# Recognizing a helix and a strand on a TonB family protein

A binding site that mixes hydrocarbon, charge and exposed backbone poses a problem of compatibility. A partner must cover the nonpolar side chains while leaving nearby polar groups either hydrogen-bonded or in water. The target here, a TonB family protein from Microbulbifer (possibly a single domain of it), offered such a surface across a helix, a strand and several loops.

Target sequence: MKIKHFALALPLLAAAISVDAMPRLNGVKQQNVSQKYETDLTRHTLKNISYPRRAQEKGWEGEVLLKISINKKGEVQEIQVVKESNYSSLNREALRSVERANPYPAIPDELGTDTYFFTVPINFKMSG

Starting minibinder, 84 residues: SLSSYSEEEREEIKRILLEGLEQFAKMFELDPDEYDFNEKEIVESVKDEKFLRERGEALLNEDGKAIYSVLLEFYQMYFIKKNQ

Predicted complex (target, then binder):
């Protein structure tokens, strides 16, 4: 598993929400399979987030943006850190959430690829 | 910039986010607990000057990326709290 840092990149998920964030009466439009798959990947990642205890006690907040590649079986091949938070503990926990999520759901055959890339923003925010 | 948001602007931001939540909930297939948590975070967010300063203008412009980012952030908070 490789870790790379990358200059600021806009999240791919934002594009998925843009015009097509609106539900469709029959969610079978041309981006149906890819959009649902990316939602599933995001949901799968986020269910594994926890807050590092010391960071939570100190009130540290931040966003970590990860670009992840998976193979056909859903096994993580590479994690690129597109954006770091100011706190290394949050950055490490974001990476651990992906490790705990591994493996992801397998790439649907309909997508016709052996490697899939997706971007997940992981926000550490203290709720009120 | 350093402004407080008016009550009307806060209500408009809340309406925009609640409307977005309806669509987000369908896309992410939110269960009732996840939906209720998101809804409560939206209601509280428009009372938070830091949130409004950081997000308010984009939300008032109905920027879809900004709306999604906020809703996803609140969704993530649910799991953070649940996994404590």

In the starting model, binder helix 4 supplied most of the interface, lying against target L46 to Y51 and P121 to S127. Binder helix 1 met target M22, T39, T42 and R43. All structures and outcomes described here were computed, and none was checked by experiment. Each mutant was made from, and compared with, the best design so far.

## 1. F79N

The binder substitution F79N improved predicted binding. In helix 4, phenylalanine had rested against target L46 and K47, and the smaller, polar asparagine kept both neighbours. Elsewhere, binder E34 gained a salt bridge to target K47, while binder F28 and Y68 reached target R43 and P23, respectively. Removing the ring may have made room for the charge pair. N79 was carried forward.

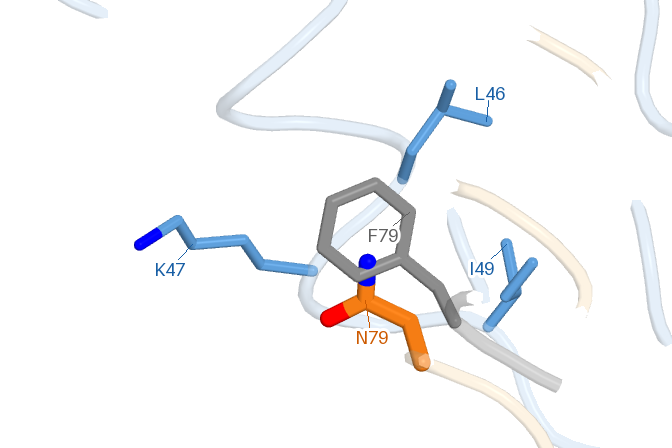
F79N beside target L46, K47 and I49, with the old side chain in gray, the new one in orange and target residues in blue. The close-ups each come from a single predicted structure, whose polar contacts are dashed; the text goes by what most predictions agree on, which may be fewer bonds.

## 2. I80L

I80L came out ahead in the prediction. The helix 4 isoleucine had touched target I49 and Y51, and leucine extended this patch to S50 and F124. Binder N79 meanwhile traded target K47 for I49. Because the two side chains are isomers, the gain probably reflected shape: leucine branches farther from the backbone and also suits a helix better. L80 was retained.

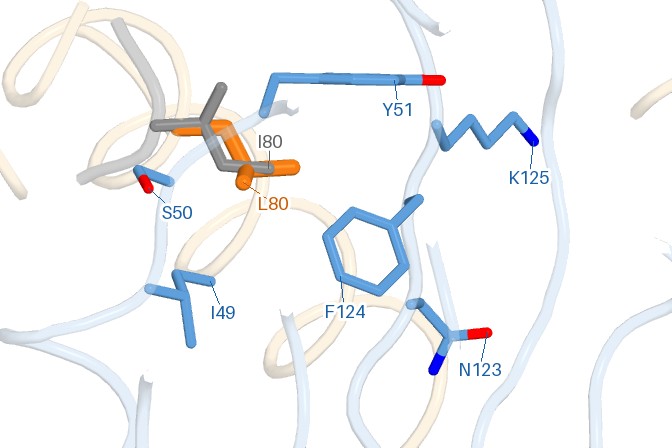
I80L among target I49, S50, Y51 and F124.

## 3. E19W+E29L+L80V

Together, E19W+E29L+L80V greatly reduced predicted binding. Binder E19, in helix 1, had no lasting target contact, but loop residue E29 had paired with target R43, and binder L80 had covered target I49, S50, Y51 and F124. The mutant could not be placed reliably. A lost salt bridge and a shortened hydrophobic side chain were both plausible costs, although no substitution was isolated.

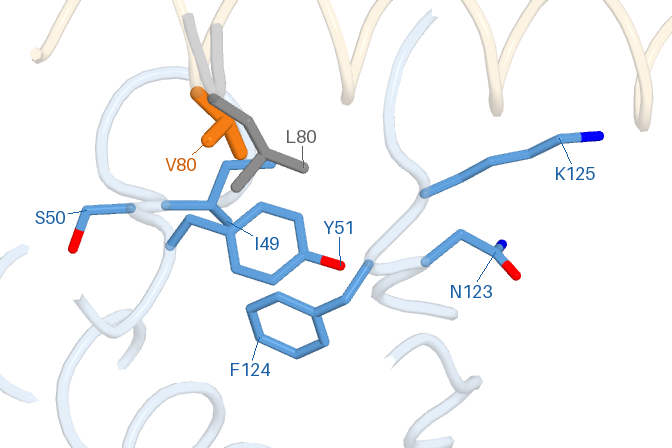
L80V laid onto the earlier pose, near target I49, S50, Y51 and F124.

## 4. F24M+G64Y+Y75Q

F24M+G64Y+Y75Q was predicted to destabilize the complex severely. Of the original residues, only Y75 in helix 4 had consistently touched the target, at L46. No dependable binding geometry emerged afterwards. Glutamine may have covered that leucine poorly, or the changes at F24 in helix 1 and G64 in helix 4 may have disturbed the binder's fold.

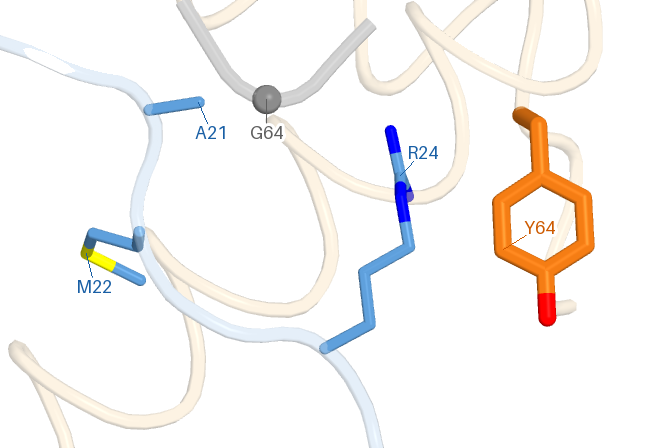
G64Y superimposed on the earlier pose, with target A21, M22 and R24.

## 5. Q23V

With Q23V, the design fell far behind in the prediction. The glutamine, in helix 1, had hydrogen-bonded to the backbone of target R24. A valine side chain cannot form that bond and is less favourable in a helix. Either property might explain why the mutant's position on the target became uncertain.

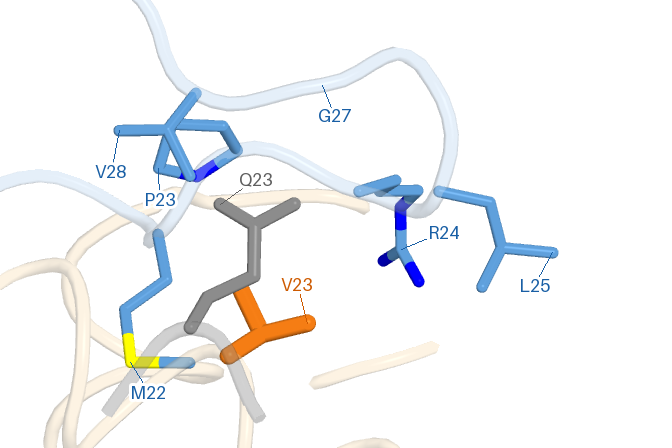
Q23V laid onto the earlier pose, beside target M22, P23, R24 and L25.

## 6. K14A

Predicted binding was sharply reduced by K14A. This helix 1 lysine had made no persistent contact with the target, yet the alanine mutant lacked a credible bound arrangement. The interface contacts did not explain the result.

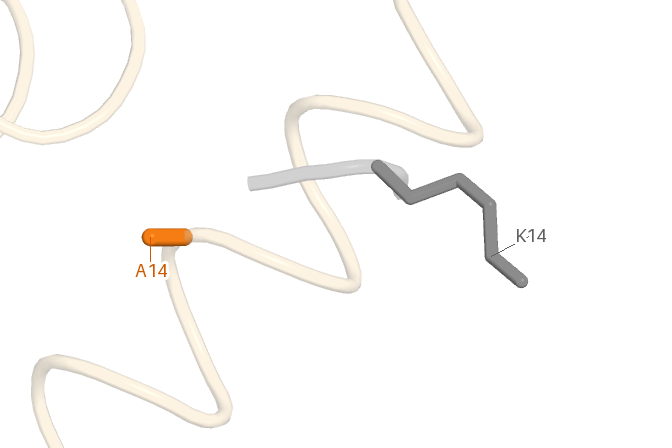
K14A on the earlier pose, with no target residue close enough to be drawn.

## 7. D63T

D63T came out far behind in the prediction. The aspartate lay in the loop before helix 4, without a regular partner on the target, and the threonine mutant had no reliable placement. Aspartate often caps the start of a helix, so a structural role was conceivable, but the contacts offered no evidence for it.

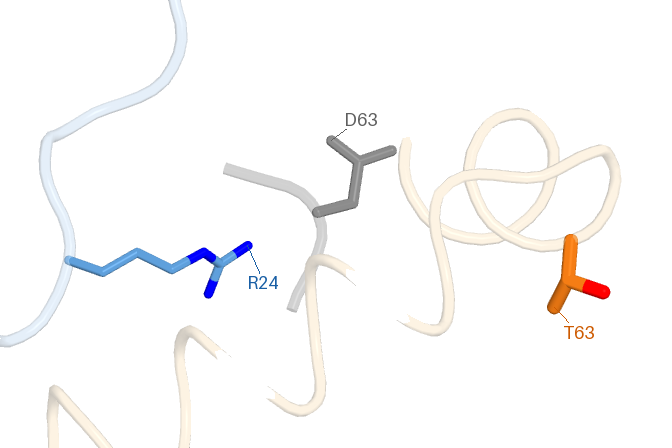
D63T superimposed on the earlier pose, near target R24.

## 8. Y68D

The substitution Y68D was predicted to destabilize the complex strongly. The helix 4 tyrosine had only grazed target M22 and T42, but with aspartate the binding mode was no longer well defined. Such light contact hardly accounted for the loss. Placing a charge in partly nonpolar surroundings may have contributed.

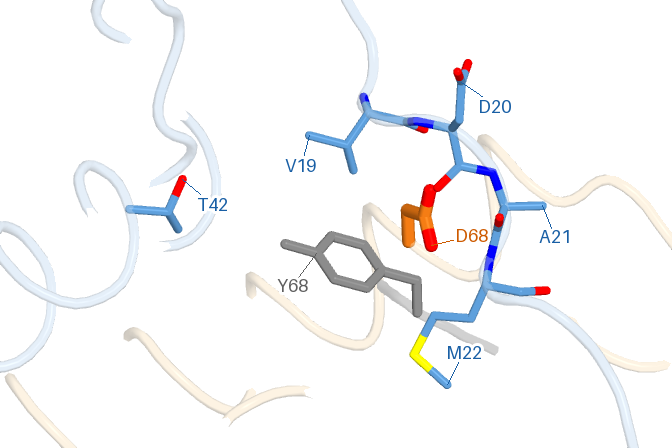
Y68D laid onto the earlier pose, with target D20, M22 and T42.

## 9. G64V

G64V greatly reduced predicted binding. Glycine had no stable target contact, whereas valine lay against target L25. The binder shifted, however, and its L72 lost contact with target P121. Together with the mutant containing G64Y, this suggested that the start of helix 4 had little room for bulk.

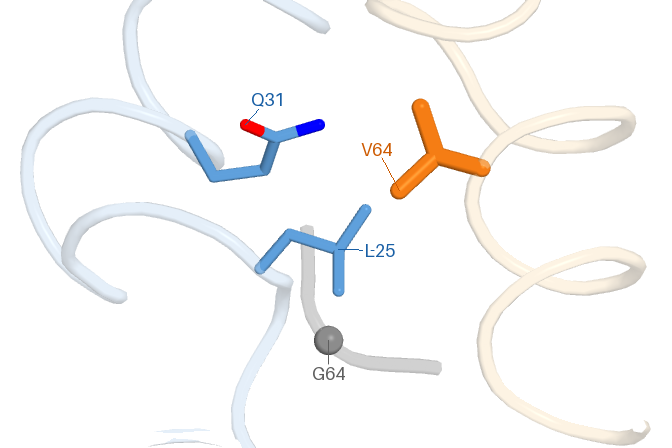
G64V near target L25 and Q31, with the old binder laid onto the new pose.

## 10. M77W

M77W came out behind in the prediction. Tryptophan touched target K125 and S127, just as the helix 4 methionine had. Nearby, binder L72 lost its packing against target P121, and binder Q76 lost its packing against target I122 and N123. Binder E29 also approached the like-charged target D40. The rigid indole may have eased the helix away from the strand.

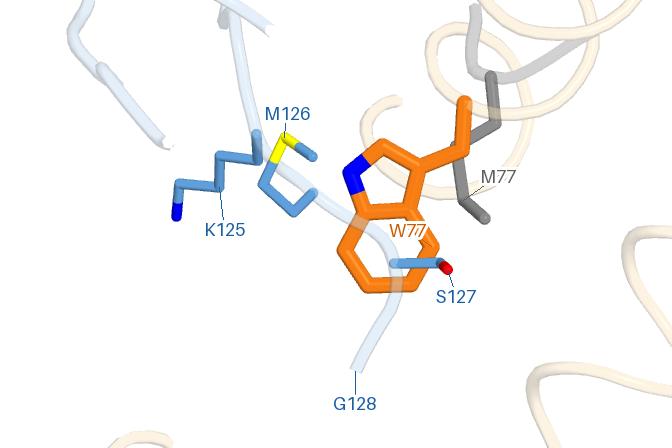
M77W alongside target K125, M126 and S127.

## 11. Q76A

A large reduction in predicted binding followed Q76A. From helix 4, glutamine had fitted against target L46, I49, I122 and N123 while hydrogen-bonding to the backbone of P121 and N123. Alanine has neither the reach nor the amide for this, and no trustworthy complex was obtained. Glutamine appeared to satisfy backbone groups while covering the hydrocarbon around them.

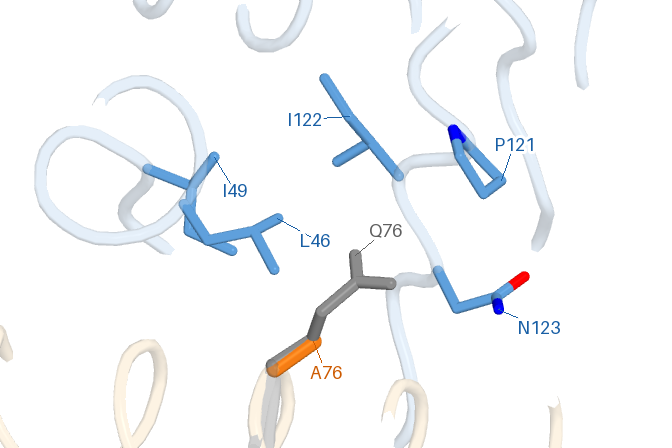
Q76A facing target L46, I49, P121, I122 and N123.

## 12. E62K+S69K+L80F

The combination E62K+S69K+L80F was predicted to stabilize the complex. Binder loop position 62 had no steady partner before or after. In helix 4, K69 brushed target E63, where serine had made no lasting contact. F80 kept leucine's contacts with target I49, S50, Y51 and F124 and added N123. Binder E41 gained a hydrogen bond to target S127, while binder E73 left target K125.

The aromatic ring may have filled the patch more fully, and K69 may have added a weak electrostatic attraction, but their effects could not be separated. All three substitutions joined N79 in the best design so far.

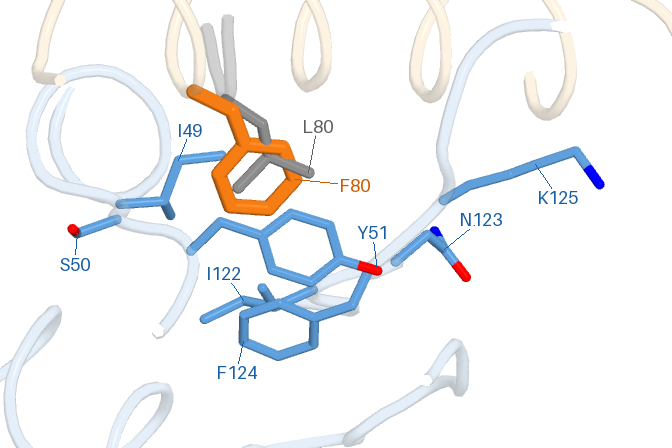
L80F among target I49, S50, Y51, N123 and F124.

## 13. F28N

F28N left the design far behind in the prediction. In helix 1, phenylalanine had lain across target T39, T42 and R43, with its backbone hydrogen-bonded to R43. The asparagine mutant found no convincing binding mode. The small amide probably could not replace a ring that covered threonine methyl groups and the hydrocarbon stem of arginine.

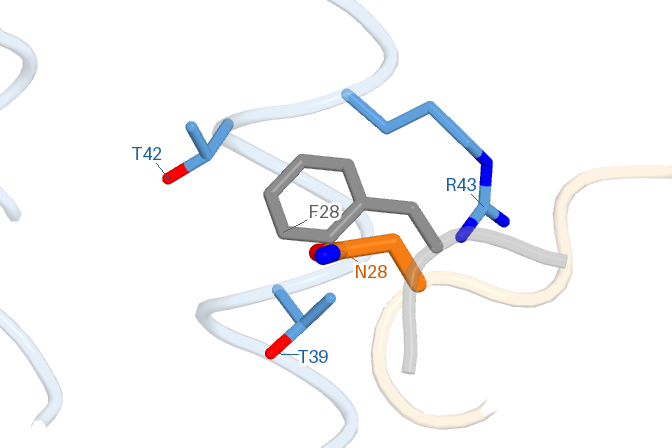
F28N laid onto the earlier pose, against target T39, T42 and R43.

## 14. Q76N

Predicted binding was greatly reduced by Q76N. Asparagine still touched target L46 and I49 and bonded to the backbone of N123. It lost glutamine's hydrogen bond to target P121 and its packing against I122 and N123. Read alongside Q76A, this implied that the site needed both an amide and enough length to deliver it, down to a single methylene group.

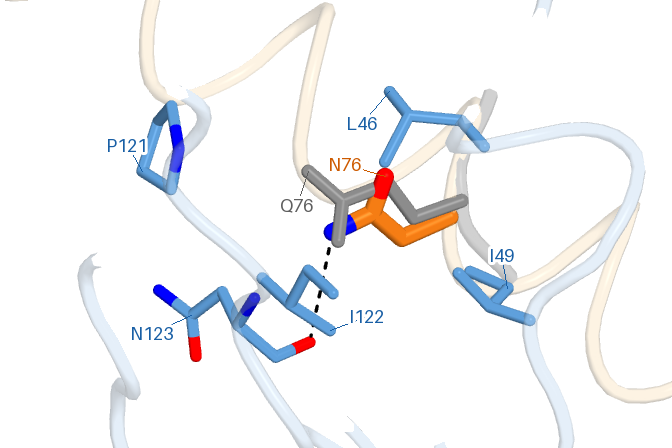
Q76N facing target L46, I49, P121, I122 and N123.

## 15. G20Y+I67V+N83F

G20Y+I67V+N83F was predicted to destabilize the complex. In helix 1, Y20 pressed against target L25, which glycine had scarcely reached, and in helix 4, V67 preserved isoleucine's contact with that leucine. Farther along, F83 leaned on target K47 but gave up asparagine's hydrogen bonds to the backbone of K47 and I49. Bonds from the binder's F28 backbone to target R43, and from binder Q84 to target Q56, also disappeared. These polar losses may have outweighed the added packing, though no single substitution could be blamed.

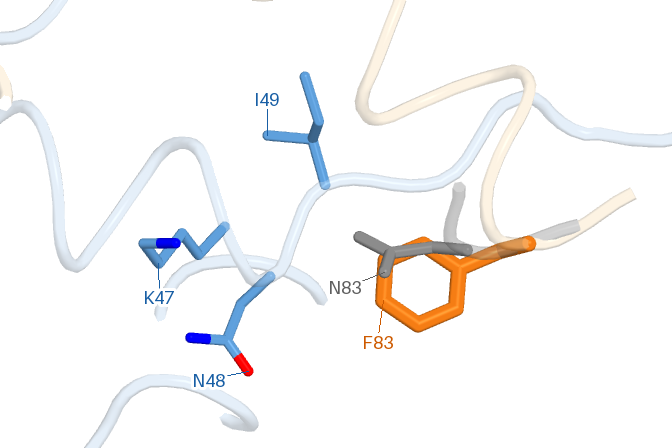
N83F beside target K47, N48 and I49.

## 16. Q23N

Q23N left predicted binding essentially unchanged. In the best design so far, the helix 1 glutamine touched target L25 and bonded to the backbone of N26. Asparagine merely skimmed target V19, in a shifted pose. The contrast with Q23V, made in an earlier background, suggested that polarity mattered more here than a particular hydrogen bond. Q23 was kept.

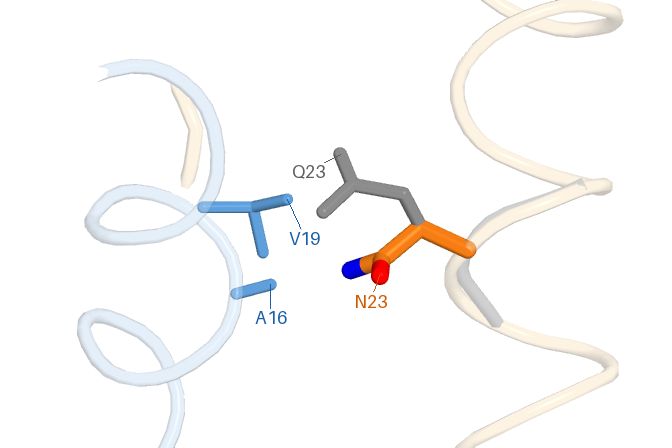
Q23N near target A16 and V19, with the old binder laid onto the new pose.

## The resulting design and its lessons

The best design overall was mutant 12, which differed from the start by E62K+S69K+F79N+I80F and came out far ahead of it in the prediction.

Final sequence: SLSSYSEEEREEIKRILLEGLEQFAKMFELDPDEYDFNEKEIVESVKDEKFLRERGEALLNKDGKAIYKVLLEFYQMYNFKKNQ

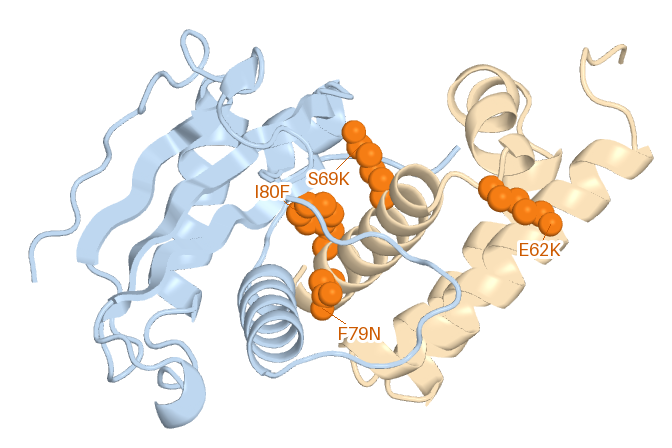
The whole final complex, with the target in pale blue, the binder in pale orange and the side chains changed by E62K+S69K+F79N+I80F as orange spheres.

The predictions favoured a binder that combined hydrophobic cover with well-placed amides. On helix 4, this meant glutamine at 76 to reach the backbone of target P121 and N123, and leucine or phenylalanine at 80 against target I49, Y51 and F124. Asparagine was preferred to phenylalanine at binder position 79, and methionine to tryptophan at 77. On helix 1, the predictions favoured aromatic F28 against the target helix and an amide at 23. Backbone bonds from binder N83, and salt bridges from binder E29 and E34 to target K36, R43 and K47, completed the modelled interface, although their individual worth was not isolated.

The predictions argued against shortening binder Q76, exchanging the rings at 28 or 68 for small polar or charged groups, and adding bulk at 64 or 77. They also favoured keeping binder K14 and D63, even though neither had a steady partner on the target.